Client: The target is a bacterial RNase H type-1 domain-containing protein: MKSLGSENRLVIYIDGASRGNPGKAGAGIWVANGDGKKISEVSRFLGHKTNNQAEYWALLLGLREAKRLGGRTLQIFTDSELVERQIKGVYRVRDLNLKDLHKAVLQNLKTFVSFEIQAIPREENKEADRLANQAIQRKIANEEGRELKKLR

The starting minibinder is: MSEAVEEAKDSAQFILDLLAMIYSILKDHAKSKSDDSKDAKHASNTVKQFLEILVEMLKEEAEEREEKKEEQ

Predicted structure:
Amino acid sequence: MKSLGSENRLVIYIDGASRGNPGKAGAGIWVANGDGKKISEVSRFLGHKTNNQAEYWALLLGLREAKRLGGRTLQIFTDSELVERQIKGVYRVRDLNLKDLHKAVLQNLKTFVSFEIQAIPREENKEADRLANQAIQRKIANEEGRELKKLR
Amino acid sequence: MSEAVEEAKDSAQFILDLLAMIYSILKDHAKSKSDDSKDAKHASNTVKQFLEILVEMLKEEAEEREEKKEEQ
Repeated sequence: MKSLGSENRLVIYIDGASRGNPGKAGAGIWVANGDGKKISEVSRFLGHKTNNQAEYWALLLGLREAKRLGGRTLQIFTDSELVERQIKGVYRVRDLNLKDLHKAVLQNLKTFVSFEIQAIPREENKEADRLANQAIQRKIANEEGRELKKLR
Repeated sequence: MSEAVEEAKDSAQFILDLLAMIYSILKDHAKSKSDDSKDAKHASNTVKQFLEILVEMLKEEAEEREEKKEEQ
């Protein structure tokens, strides 16, 4: 049945955000099923990371979420041309701090039946961007709340 | 209650997934014939990245528990 096949296909938007390079970083993952219905969101603080590390971590966490949801075929959208081209094998991974992350992503991708990854304009990746920045904003707010409690 | 158990189970599974990724990186590095100190440093930096995320996740869990207590 066609509806059964759509349950195994996921569309995943990922974004890694960093406030500085390196800086406070967050991952945003927005997942839809094959019918285009949103079925999951992830917003996770990543500690301190460079922009490219945050992008790779968002992709790794997106793949974990896809497995948790039972995805078998993936359409992955990122606004990072670097990540897309490195995953496609068009660009070498020269940054030694990215080599193991890149390898981990490739190993995780092999566990799916198939995948496609495409770079998209930032304005088309708004939900993942919102989630990544919310993780950073939550961390900042929590730190400010603790500072206020200390001053009392 | 069943929702709280499912959240705890998901958090535990995420920790296990992170640890499995760390193990895989260390295993691949141990099999490498390259003993270049740069290769060892990169494996260590990657493991550190994974551990930092684990620590931040545990901090978030603790902060959420404190916030729920304050709301009551």

Consultant: Every structure and binding outcome here is a prediction, with no measurement behind it.

Client: Characterise the binding outcome of the binder swap E56D.

Consultant: Impaired binding is predicted. E56, on the binder's second helix, lies against the target's F45 and forms a salt bridge with its K139. With aspartate, no reliable bound arrangement emerges, perhaps because the shorter acid lacks the reach. The starting sequence remains the working design.

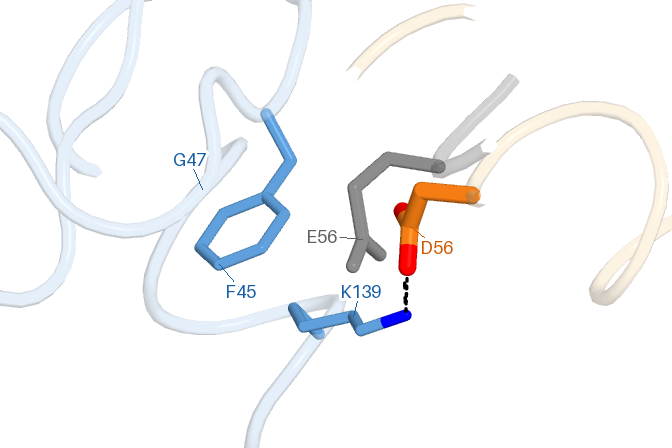
E56D beside target F45, G47 and K139, with the old side chain gray, the new one orange and target residues blue. Each close-up shows one of several predicted models, with close polar atoms joined by dashes; the discussion ignores those that don't recur across predictions.

Client: What would you expect from D17E with E63D?

Consultant: Expect stronger binding, probably. On the first helix, E17 keeps aspartate's packing and salt bridge with target R64. On the second, E63 hydrogen-bonds to target N142 and rests against R146, whereas D63 forms a salt bridge with that arginine. This pairing may be the gain, though neither swap appears alone. Both enter the working design.

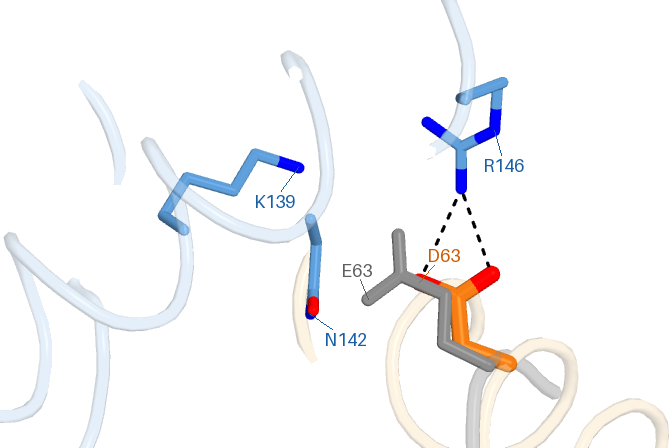
E63D with target K139, N142 and R146.

Client: True or false: H42R with Q49D would boost affinity.

Consultant: True, predicted affinity goes up. R42 stays against target L96 and trades histidine's hydrogen bond to target N97 for a salt bridge with D100 and contact with K99. Binder Q49 simply leans on target K49, while D49 adds a salt bridge to it, and touches and hydrogen-bonds to target W57. Binder N45 also picks up the bond to N97. Matching opposite charges plausibly helps at either site, and both swaps carry forward.

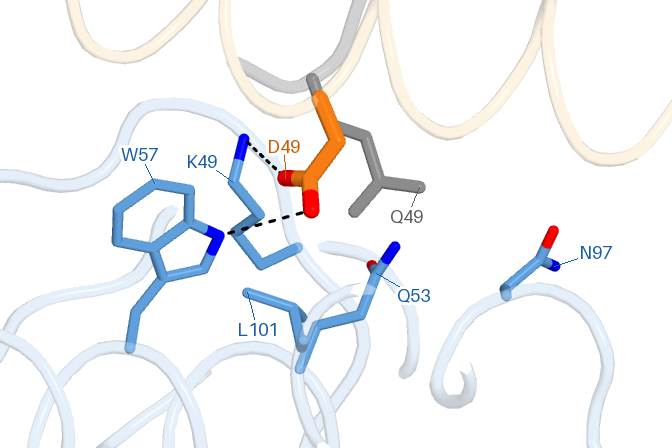
Q49D among target K49, Q53, W57, N97 and L101.

Client: Characterise the outcome of D49Y.

Consultant: Greatly impaired binding is predicted, and the binder has no dependable placement. Tyrosine removes the charge that pairs with target K49, and its ring may be too bulky for the spot beside target W57. D49 stays.

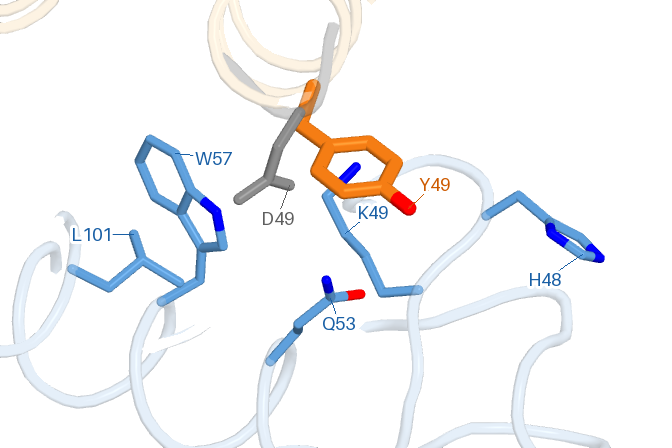
D49Y near target H48, K49, Q53 and W57.

Client: What would you expect if T46S were applied?

Consultant: Expect much stronger binding, probably. Serine, like threonine, sits against target D100 and hydrogen-bonds to it, so its own contacts don't explain the gain. Binder F50 now reaches D100 too, and binder D28 lies near that like charge. Losing threonine's methyl group may let the helices settle closer. S46 joins the working design.

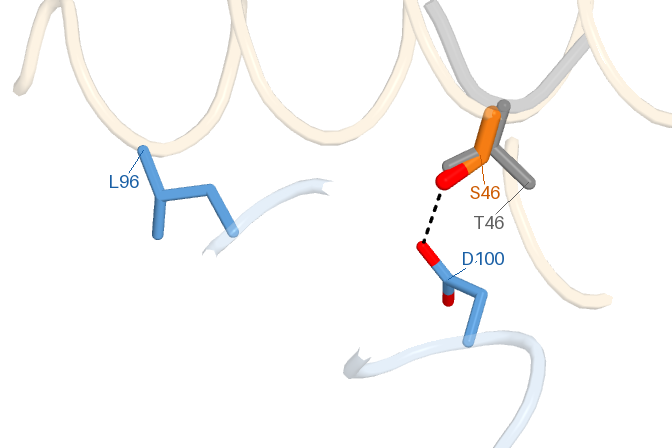
T46S beside target L96 and D100.

Client: True or false: D28E with K48A would raise affinity.

Consultant: False; computed affinity stays about level. Either acid at binder position 28 pairs with target K103 while sitting near the negative D100, so the balance of charges looks similar. Position 48 makes no lasting target contact as lysine or alanine. Neither swap is kept.

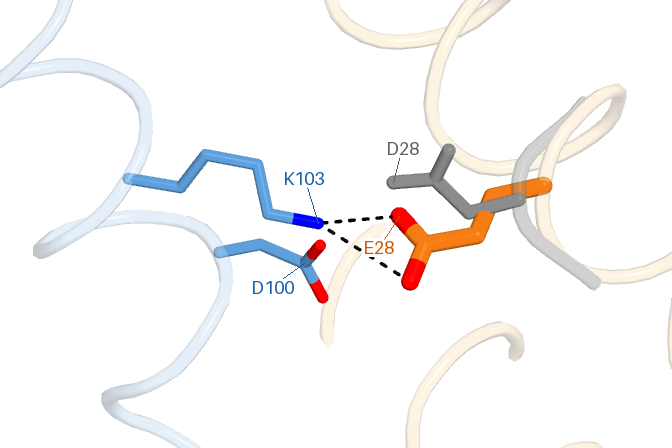
D28E with target D100 and K103.

Client: How would you characterise F14L with E52D?

Consultant: Impaired binding is predicted. Binder F14 covers target L61 and R64, but leucine reaches only R64. Binder E52 lies on target G47, hydrogen-bonds to the H48 backbone and forms a salt bridge with K49, whereas aspartate merely grazes that lysine. Both replacements seem too short, though their shares of the loss are unclear. The working design stands.

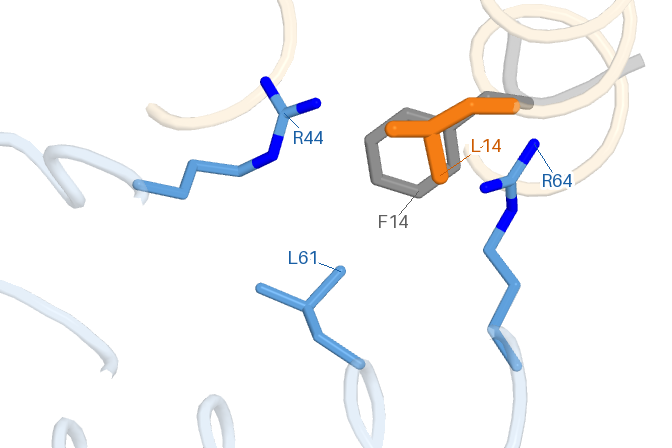
F14L near target R44, L61 and R64.

Client: What would you expect from a design with F50M and E60M?

Consultant: Expect much weaker binding, likely. The binder's F50 ring nestles against target W57, D100 and L101, and methionine retains only W57. Binder D49 also loses its backbone hydrogen bond with target K49. Position 60 gives up just a faint contact with target R44, so the missing ring is the likelier cause, although it isn't isolated. Both swaps are dropped.

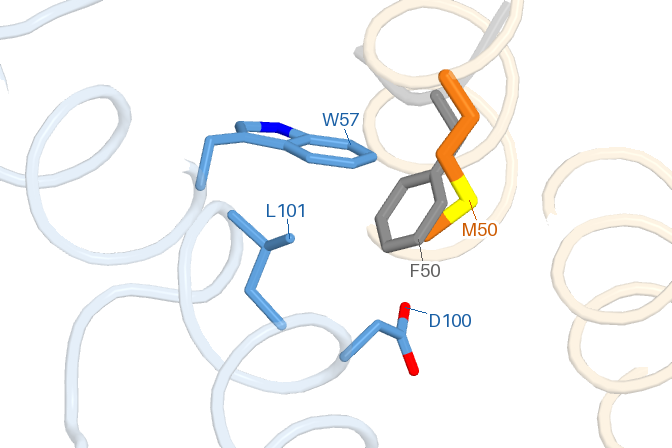
F50M beside target W57, D100 and L101.

Client: True or false: R42M with S46K would boost affinity.

Consultant: False; predicted affinity falls sharply, with no convincing complex. In the working design, R42 and S46 both hold target D100, by a salt bridge and a hydrogen bond respectively. Methionine cannot form that bridge. Lysine could in principle, but may be too large for serine's place. Neither is adopted.

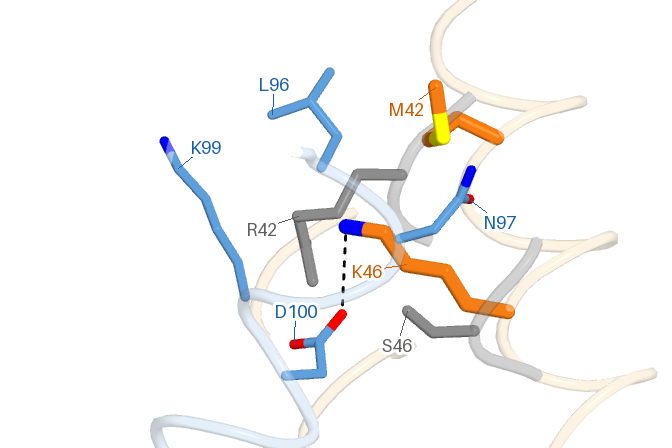
R42M and S46K with target L96, N97, K99 and D100.

Client: Characterise the outcome of D10N with K59L.

Consultant: Essentially unchanged binding is predicted. Binder N10 keeps the backbone hydrogen bond with target R64 and replaces aspartate's salt bridge with a hydrogen bond, apparently an adequate substitute. Position 59 only brushes target K139 with either side chain. The working design stays as it is.

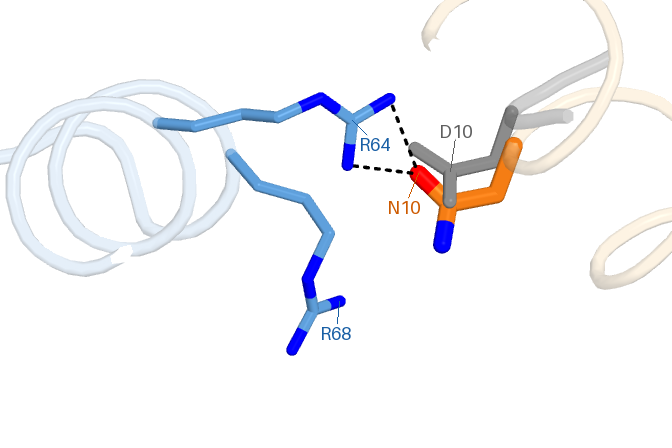
D10N beside target R64 and R68.

Client: What would you expect from F14L with I53V?

Consultant: Expect weaker binding, likely. Leucine again loses target L61. Binder I53 fits against target L46, K49 and W57, and the smaller valine lets go of K49. Binder F50 also slips off target D100, while binder M57 gains contact with target R44. Thinner packing is a reasonable explanation for the pair, and neither is kept.

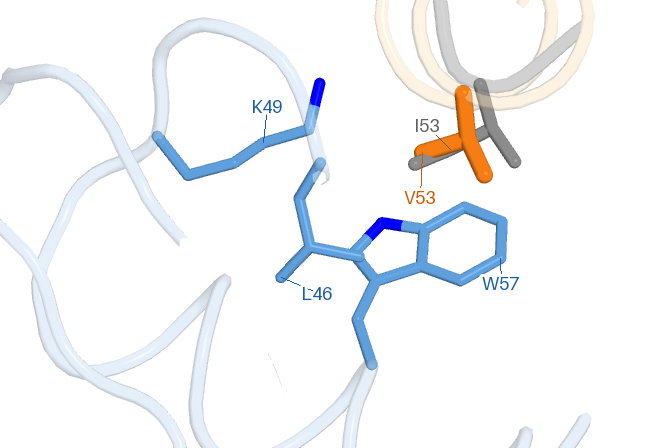
I53V among target L46, K49 and W57.

Client: True or false: D49R with F50W would increase affinity.

Consultant: False; modelled affinity drops steeply, and no trustworthy binding mode appears. Arginine puts a positive charge where D49 pairs with target K49, and tryptophan may overfill the space F50 occupies by target W57, D100 and L101. Either could be responsible, and both are left out.

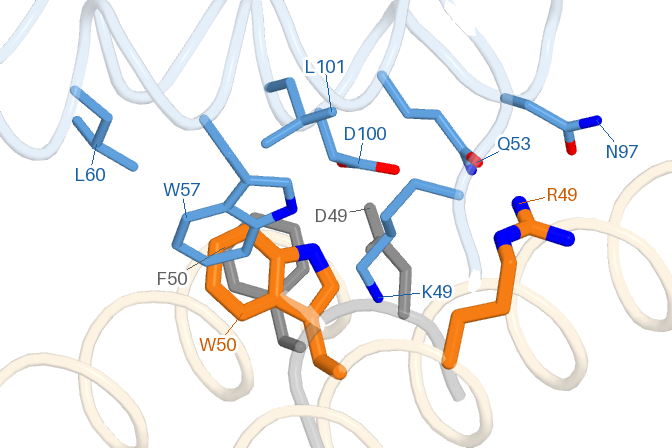
D49R and F50W laid onto the working design's pose, near target K49, W57, D100 and L101.

Client: Characterise the binding of a design with I53Q and M57D.

Consultant: Severely impaired binding is predicted, leaving the binder's position uncertain. Glutamine brings a polar amide to where I53 meets the target's hydrophobic L46 and W57, which is probably costly. Binder M57 only skims target R44, but aspartate is a poor helix former and could contribute too. Neither carries forward.

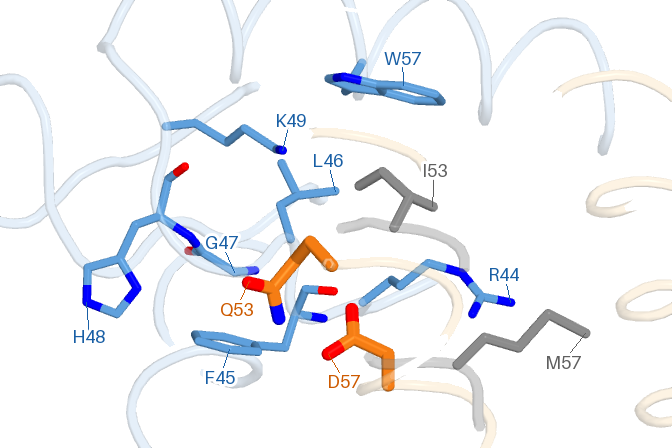
I53Q and M57D laid onto the working design's pose, near target R44, L46, K49 and W57.

Client: What would you expect if K41Q were applied?

Consultant: Expect roughly unchanged binding. Binder K41 has no persistent partner on the target. Glutamine comes to rest against target L96, but that contact seems to add little, so K41 stays.

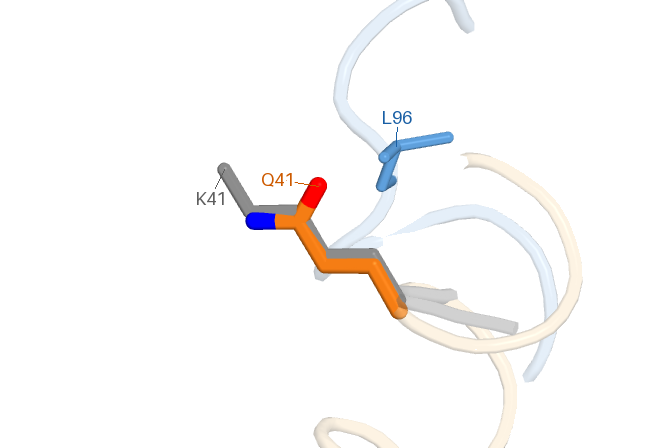
K41Q beside target L96.

Client: True or false: S24Q with K38I would boost affinity.

Consultant: False; predicted affinity holds about level. Binder position 24 hardly reaches target K103 either way. I38 lies against target L96 as K38 does, suggesting that lysine's carbon chain already supplies the nonpolar contact. The working design is unchanged.

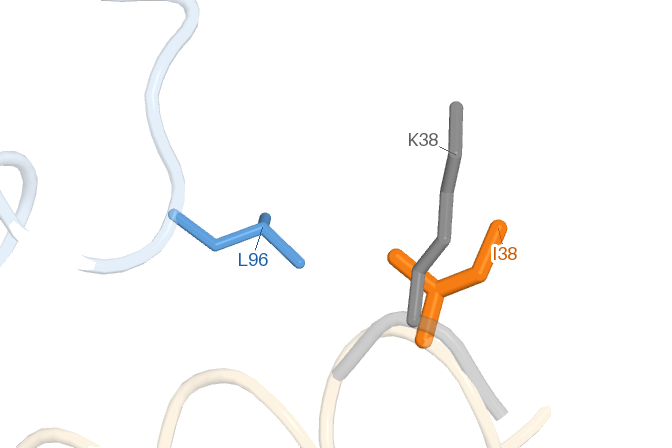
K38I beside target L96.

Client: Characterise the outcome of F14D with D28E.

Consultant: Impaired binding is predicted. Binder D14 loses target L61 and scarcely meets R64, while binder D10 loses its backbone hydrogen bond and salt bridge with that arginine. E28 keeps the bridge to target K103 and is no longer close to D100. Since D28E looks neutral alongside K48A, losing the ring is the likelier cause. Neither swap is retained.

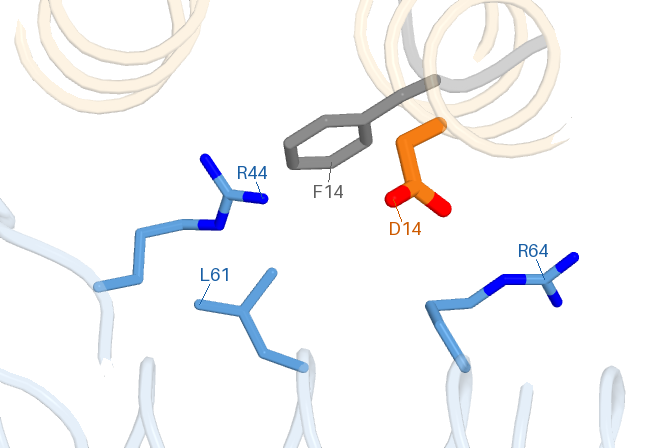
F14D near target R44, L61 and R64.

Client: What would you expect from F50L with M57F?

Consultant: Expect weaker binding, likely. Like methionine, leucine at binder position 50 keeps target W57 but loses D100 and L101, and binder D49 again loses its backbone hydrogen bond with target K49. Binder F57 lies more fully against target R44 than M57 does, which may offset some of the loss. Both swaps are set aside.

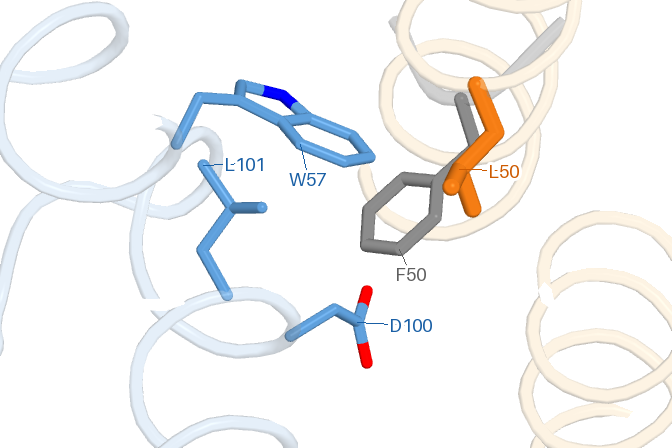
F50L beside target W57, D100 and L101.

Client: Which design comes out best overall?

Consultant: The working design with D17E, H42R, T46S, Q49D and E63D. It is predicted to bind far better than the start, with a confidently modelled interface. Its sequence is: MSEAVEEAKDSAQFILELLAMIYSILKDHAKSKSDDSKDAKRASNSVKDFLEILVEMLKEEADEREEKKEEQ

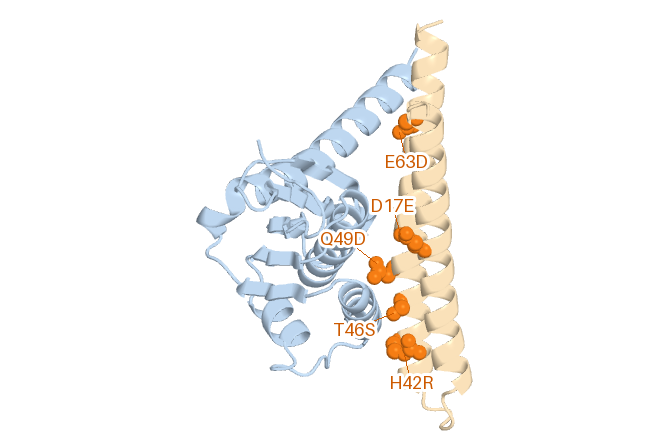
The whole final complex, with the target pale blue, the binder pale orange and side chains that differ from the start as orange spheres.

Client: So what does this target want from a binder?

Consultant: The predictions favor a closely fitted hydrophobic centre: phenylalanine at binder position 50 against target W57 and L101, isoleucine at 53 against target L46 and W57, and phenylalanine at 14 across target L61 and R64. Facing target D100, they favor arginine at 42 and a small hydrogen-bonding residue at 46, where serine gives the clearest gain from a lone swap.

They also favor acids of suitable length opposite the target's basic residues: binder D49 and E52 for target K49, E56 for K139, E17 for R64 and D63 for R146. Binder positions 10, 24, 28, 38, 41, 48 and 59 appear to tolerate the swaps tried.

Much of the evidence comes from paired swaps, but the predictions argue against shortening the acids at binder positions 52 and 56, putting a bulky or positive residue at 49, removing the charge at 42 while enlarging 46, replacing the phenylalanine at 14 or 50, and making 53 smaller or polar.